The target is a Pedococcus protein annotated as polyketide cyclase / dehydrase and lipid transport.

Target sequence: MRNTGLVRDRRIDIVDETFIRARPEVVRATFDDRTWTSQVWPHLAAAVQRDRGVKGVRWAVTGQVMGEMEVWLEPFRDGVVVHHYVRGTRGPHAPRDVAIRHTLRWKKAVHALKDRLEGGAGGPSPDGAGGPSPGDAGGPSPGGAGGPSPGGAAL

Starting minibinder sequence: MKLNEDEKVILRSFLYRAYYGKVKKINDDEIDKFYEYIKKTYGINIDLKSMVKLINDESSEEAIKKINKISSELLELFKKFLKSR

All structures and changes in binding described here are predictions of a computational model, not experimental observations.

## Candidate 1: K25S

The edit K25S shortens Lys25, a binder loop residue that rests against the target's Asp115. It is predicted to improve binding over the starting design, and this candidate becomes the baseline. The binder shifts, and Ser25 keeps the contact with Asp115 while adding a hydrogen bond to it. A short hydroxyl side chain probably meets this carboxylate more precisely than a long, flexible lysine can.

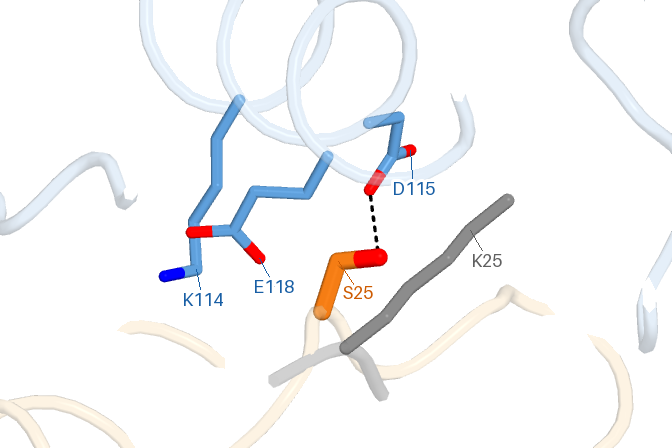
K25S near target Lys114, Asp115 and Glu118, with the old binder overlaid on the new pose, the old side chain in gray, the new one in orange and target residues in blue. The close-ups each come from a single predicted structure, whose polar contacts are dashed; a bond that most other predictions lack is treated as absent in the text.

## Candidate 2: R17E

Binder Arg17 lies in a loop and has no stable contact with the target. Reversing its charge with R17E is computed to be strongly unfavorable, so arginine stays. The candidate cannot be placed reliably on the target. One plausible cause is repulsion between the new carboxylate and the target's own Glu17, which lies nearby.

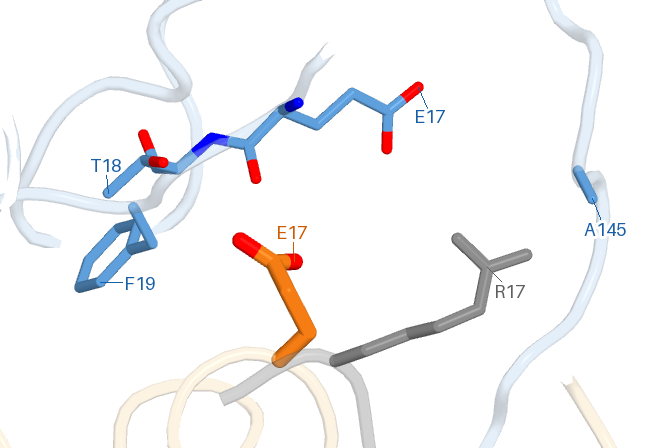
R17E overlaid on the earlier pose, with target Glu17, Thr18 and Phe19.

## Candidate 3: N56E

In helix 3 of the binder, N56E replaces an asparagine that lies against target Ile100. The edit is predicted to improve binding greatly and joins the baseline. Glu56 still touches Ile100, while the pose adjusts and binder Asp6 leaves target Leu104. These contacts do not explain so large a gain, although glutamate's greater helix propensity, or its charge near a lysine-bearing target helix, may contribute.

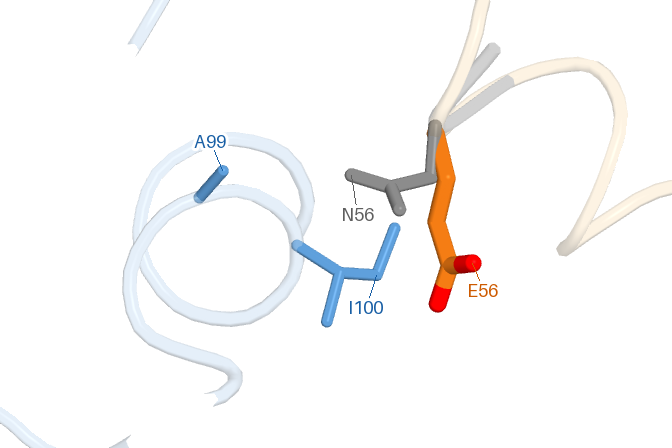
N56E beside target Ala99 and Ile100.

## Candidate 4: F78M

The edit F78M alters a phenylalanine in binder helix 4 that makes no lasting contact with the target. The result is computed to be unfavorable, and the baseline stands. Met78 also stays off the interface, yet the pose moves. The aromatic ring may help to support the binder's own fold.

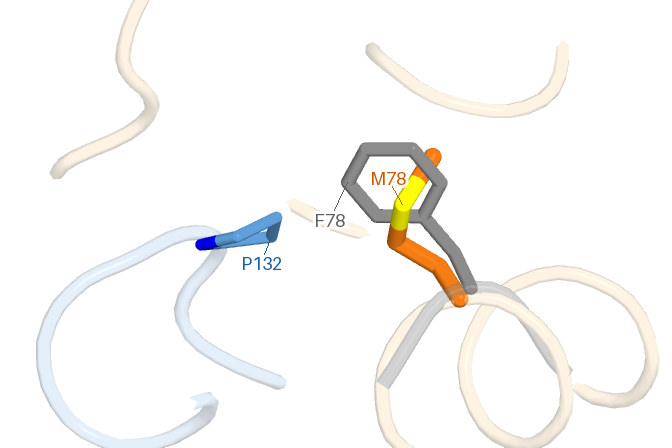
F78M and target Pro132, with the old binder overlaid on the new pose.

## Candidate 5: K24Q and E30L

Here K24Q neutralizes a binder loop lysine close to the similarly charged target Arg21, and E30L replaces a helix 2 glutamate with no regular target partner. Together they are predicted to impair binding severely, and neither is kept. In the shifted pose Gln24 lies against Arg21, while Leu30 finds no partner. Relief of an apparent repulsion does not account for this outcome. The cost could come from either edit, for example through lost polar interactions within the binder.

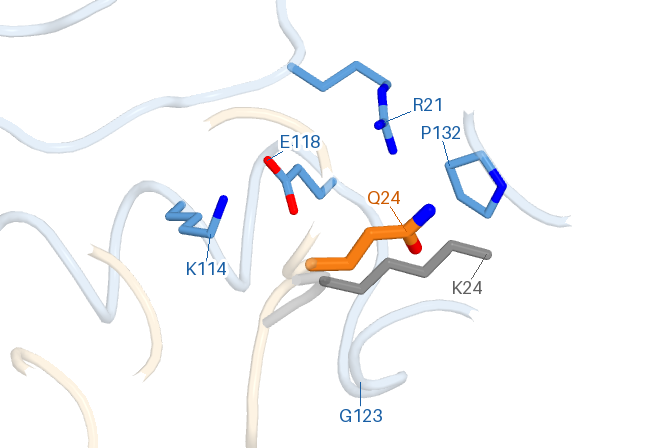
K24Q near target Arg21, Lys114 and Glu118, with the old binder overlaid on the new pose.

## Candidate 6: V9Y and K22I

Binder Val9, in helix 1, sits against target Lys107 and Lys108, and the binder's loop residue Lys22 grazes target Arg77. The combination of V9Y and K22I is computed to be highly unfavorable and is dropped. No dependable bound arrangement emerges. Tyrosine may be too large for the space that valine fills, but its effect cannot be separated from that of K22I.

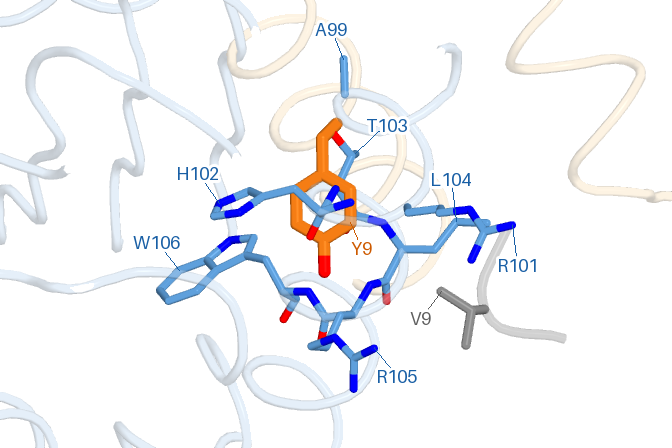
V9Y overlaid on the earlier pose, with target residues including Thr103, Leu104 and Arg105.

## Candidate 7: K79E and L82K

The edits K79E and L82K change two residues of binder helix 4, neither of which engages the target. The pair is predicted to impair binding, leaving the baseline unchanged. The pose shifts, but neither new side chain forms a persistent contact, so the interface offers no direct explanation.

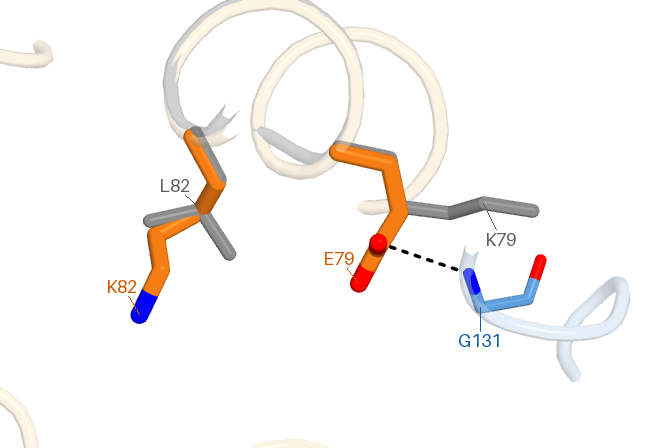
K79E and L82K with target Gly131, the old binder overlaid on the new pose.

## Candidate 8: L82A

With L82A, the same binder leucine outside the interface is trimmed on its own. The edit is computed to be essentially neutral and is not adopted. After a shift in pose, Ala82 only brushes target Pro124. The bulk of leucine therefore appears dispensable at this position.

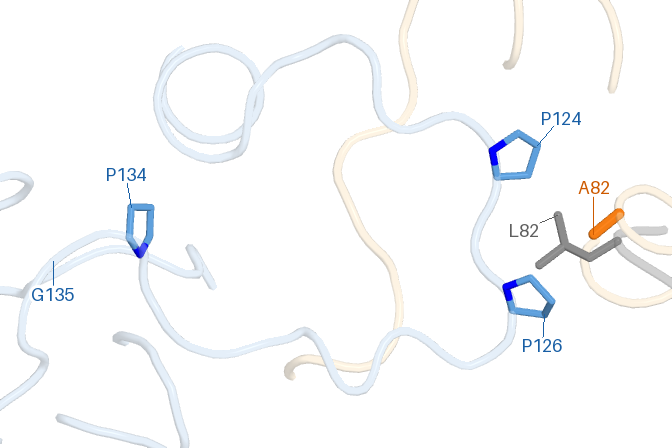
L82A with target Pro124, Pro126, Pro134 and Gly135.

## Candidate 9: V52L and D57E

Two conservative edits fall in binder helix 3: V52L enlarges a valine touching target Ile100, and D57E lengthens an aspartate without a consistent contact. This candidate is predicted to improve binding, and both edits enter the baseline. Leu52 reaches target Leu104 as well as Ile100, whereas Glu57 remains unengaged. The accompanying shift also lets binder Arg17 form a salt bridge with target Glu17. Fuller coverage of the hydrophobic patch is a reasonable explanation, though neither edit is tested alone.

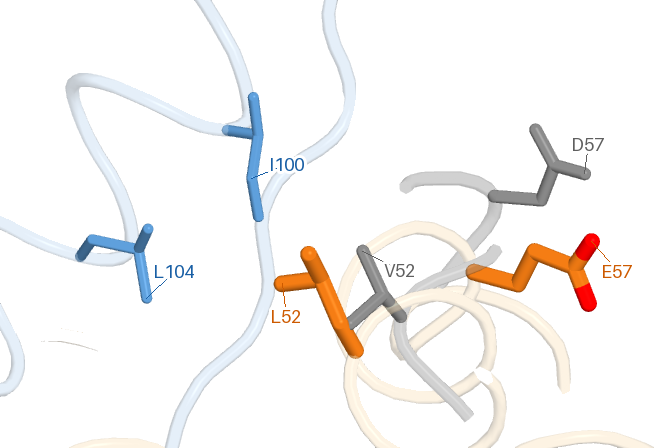
V52L and D57E with target Ile100 and Leu104.

## Candidate 10: S25N and E58D

This candidate combines the binder loop edits S25N and E58D. In the baseline, Ser25 touches target Lys114 and Asp115, hydrogen bonds to Asp115 and makes a backbone hydrogen bond with target Glu118. Binder Glu58 lies on target Val15, near the like charge of Asp16, and forms a salt bridge with target Lys107. The edits are computed to be strongly unfavorable and are discarded.

Asn25 now only skims target Asp115 and Gly122, and Asp58 retains just a marginal contact with Val15. As the pose moves, binder Arg17 loses its salt bridge, binder Ser59 leaves target Asp13, and binder Val23 trades its backbone hydrogen bond to target Lys114 for contact with Pro124. Both edits preserve polarity while changing length, which suggests that reach matters at one or both sites.

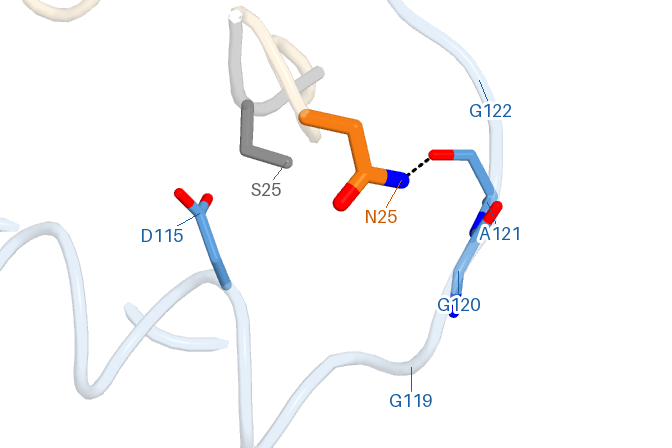
S25N near target Asp115 and Gly122, with the old binder overlaid on the new pose.

## Candidate 11: R17N

The edit R17N removes the binder arginine that now touches target Glu17 and forms a salt bridge with it. Binding is predicted to remain about the same, and the baseline keeps arginine. Asn17 has no stable contact. In the adjusted pose, binder Tyr20 loses its hydrogen bond to target Glu17 and its contacts with Phe19 and Phe76, while binder Lys22 and Asn68 meet target Phe19 and Pro140, respectively. The salt bridge thus seems replaceable, and the earlier penalty for R17E more likely reflects the added negative charge.

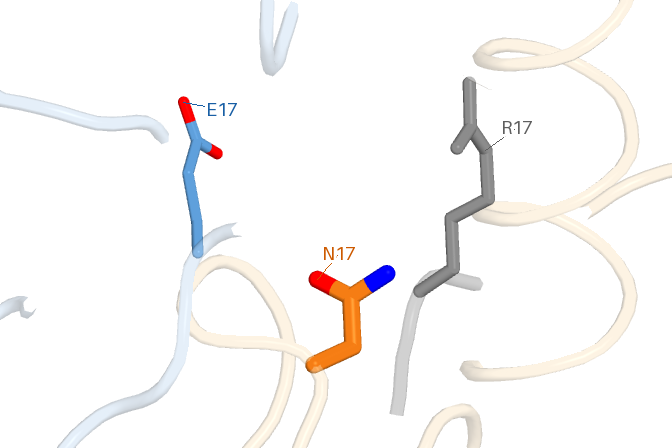
R17N beside target Glu17.

## Candidate 12: E56G and L82P

In the binder, E56G removes the side chain that rests on target Ile100, and L82P replaces the noncontacting leucine of helix 4. These edits are predicted to impair binding greatly and are not carried forward. The model finds no trustworthy pose. Glycine and proline both tend to destabilize helices, so either could be responsible.

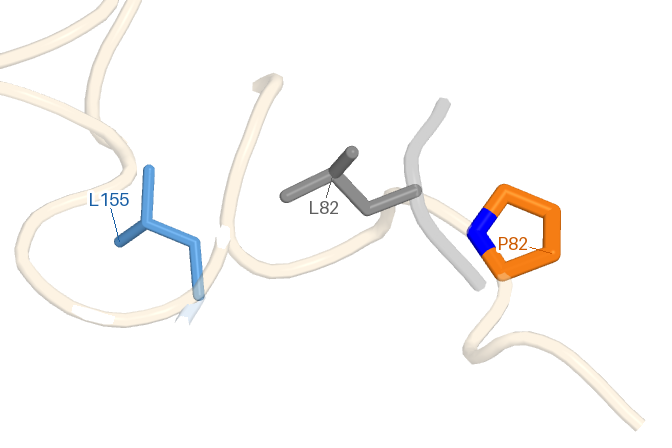
L82P overlaid on the earlier pose, with target Leu155.

## Candidate 13: K22F

Binder Lys22 sits close to the positive charge of target Arg77, and K22F exchanges it for an aromatic ring. The edit is computed to be very unfavorable, so lysine is retained. Without a credible pose, no new contacts can be assigned. The loop may need a flexible, polar residue here, a reading consistent with the earlier candidate containing K22I.

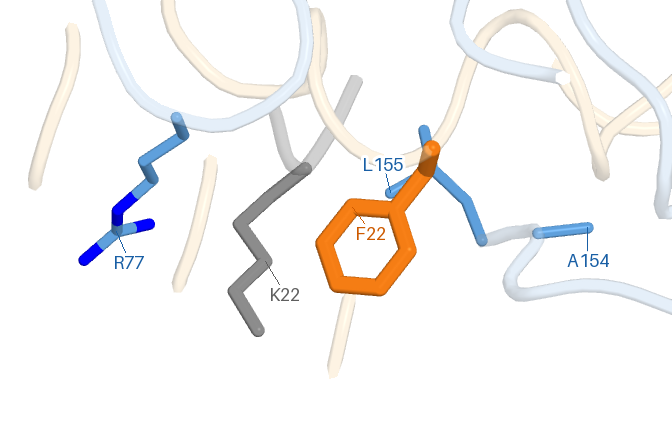
K22F overlaid on the earlier pose, with target Arg77, Ala154 and Leu155.

## Candidate 14: E56F

The edit E56F places a large hydrophobic group where binder Glu56 meets target Ile100. It is predicted to impair binding sharply, and Glu56 remains. Phe56 spreads across target Ala99, Ile100 and Thr103, but the binder shifts: its Leu52 leaves Ile100, its Ile55 leaves target Lys107, and its Ser13 loses a hydrogen bond to that lysine. The ring appears to gain local contact at the expense of the surrounding fit.

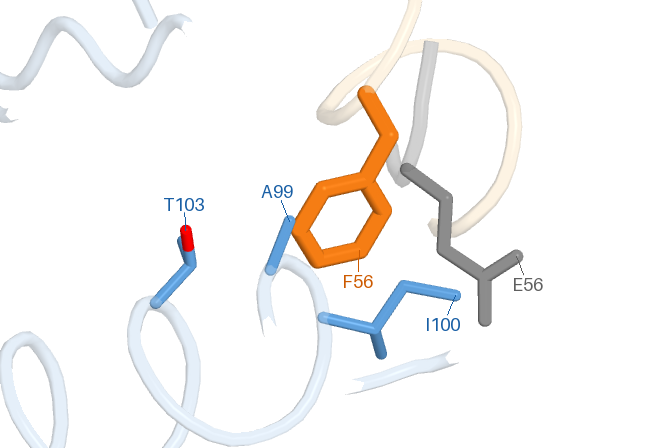
E56F with target Ala99, Ile100 and Thr103.

## Candidate 15: E5K

Glu5, in binder helix 1, makes only light contact with target Lys108. The charge reversal E5K is computed to be highly unfavorable and is rejected. Lys5 has no lasting partner, and the binder adopts a different pose. Repulsion from the lysines on this target helix is a likely cause, suggesting that even a peripheral charge can help orient a binder.

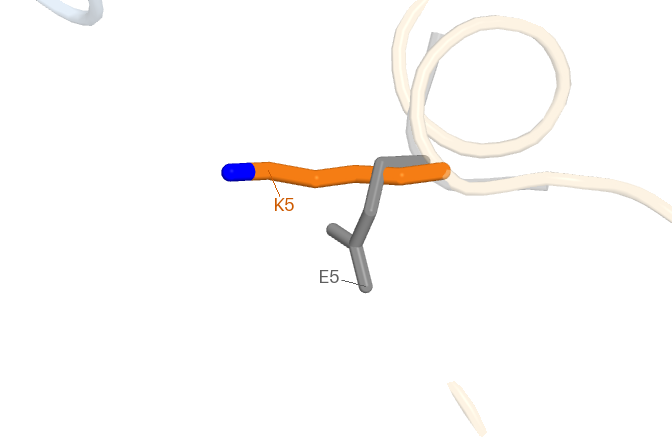
E5K, with the old binder overlaid on the new pose and no target residue near enough to be drawn.

## Candidate 16: A18G

The edit A18G removes the methyl group of Ala18, a binder loop residue with no sustained target contact. It is predicted to improve binding and is taken into the baseline. Gly18 lightly touches target Glu17, Thr18, Phe19 and Val81. As the pose shifts, binder Tyr16 gains a hydrogen bond between its backbone and that of target Phe19, binder Tyr19 hydrogen bonds to target Glu74, and binder Asp6 forms a salt bridge with target Lys108. In exchange, binder Arg17 and Tyr20 lose their polar links to target Glu17, and Tyr20 leaves Phe19. Glycine's small size and backbone freedom probably let the loop settle closer to the target's strands.

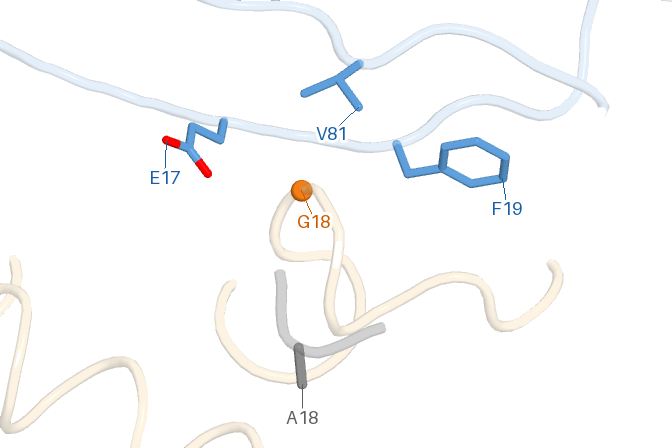
A18G near target Glu17, Phe19 and Val81, with the old binder overlaid on the new pose.

## The resulting design

The best design is candidate 16, which carries A18G, K25S, V52L, N56E and D57E. Relative to the starting design, these edits together are predicted to improve binding greatly, and the interface is modelled with confidence.

Final sequence: MKLNEDEKVILRSFLYRGYYGKVKSINDDEIDKFYEYIKKTYGINIDLKSMLKLIEEESSEEAIKKINKISSELLELFKKFLKSR

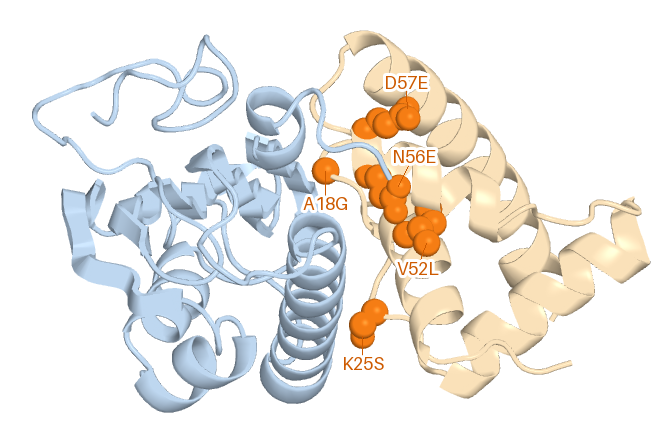
The whole final complex, with the target in pale blue, the binder in pale orange and side chains that differ from the start as orange spheres.

Along the target's helix, the predictions favor a binder that follows the changing surface chemistry. The hydrophobic patch around target Ile100 suits an aliphatic residue at binder position 52, with leucine favored in combination with D57E, and glutamate at position 56. Target Lys107 and Lys108 are met by the binder's acidic Glu5 and Asp6 and by its modestly sized Val9, Ser13 and Ile55. Farther along, binder Tyr16 covers target His111 and Lys114, and a small hydrogen bond donor, serine, at binder position 25 suits target Asp115.

Against the target's strands, the predictions favor a binder loop with glycine at position 18, tyrosine at 19 to meet target Glu74, Phe76 and Val81, and lysine at 22 despite the nearby target Arg77. They disfavor a positive charge at binder position 5, a negative charge at 17, a bulky aromatic ring at 22 or 56, and methionine in place of Phe78, even though that residue lies outside the interface. More tentatively, since the evidence comes from paired edits, they argue against enlarging binder Val9, changing side-chain length at positions 25 and 58, or placing glycine and proline in the binder's helices.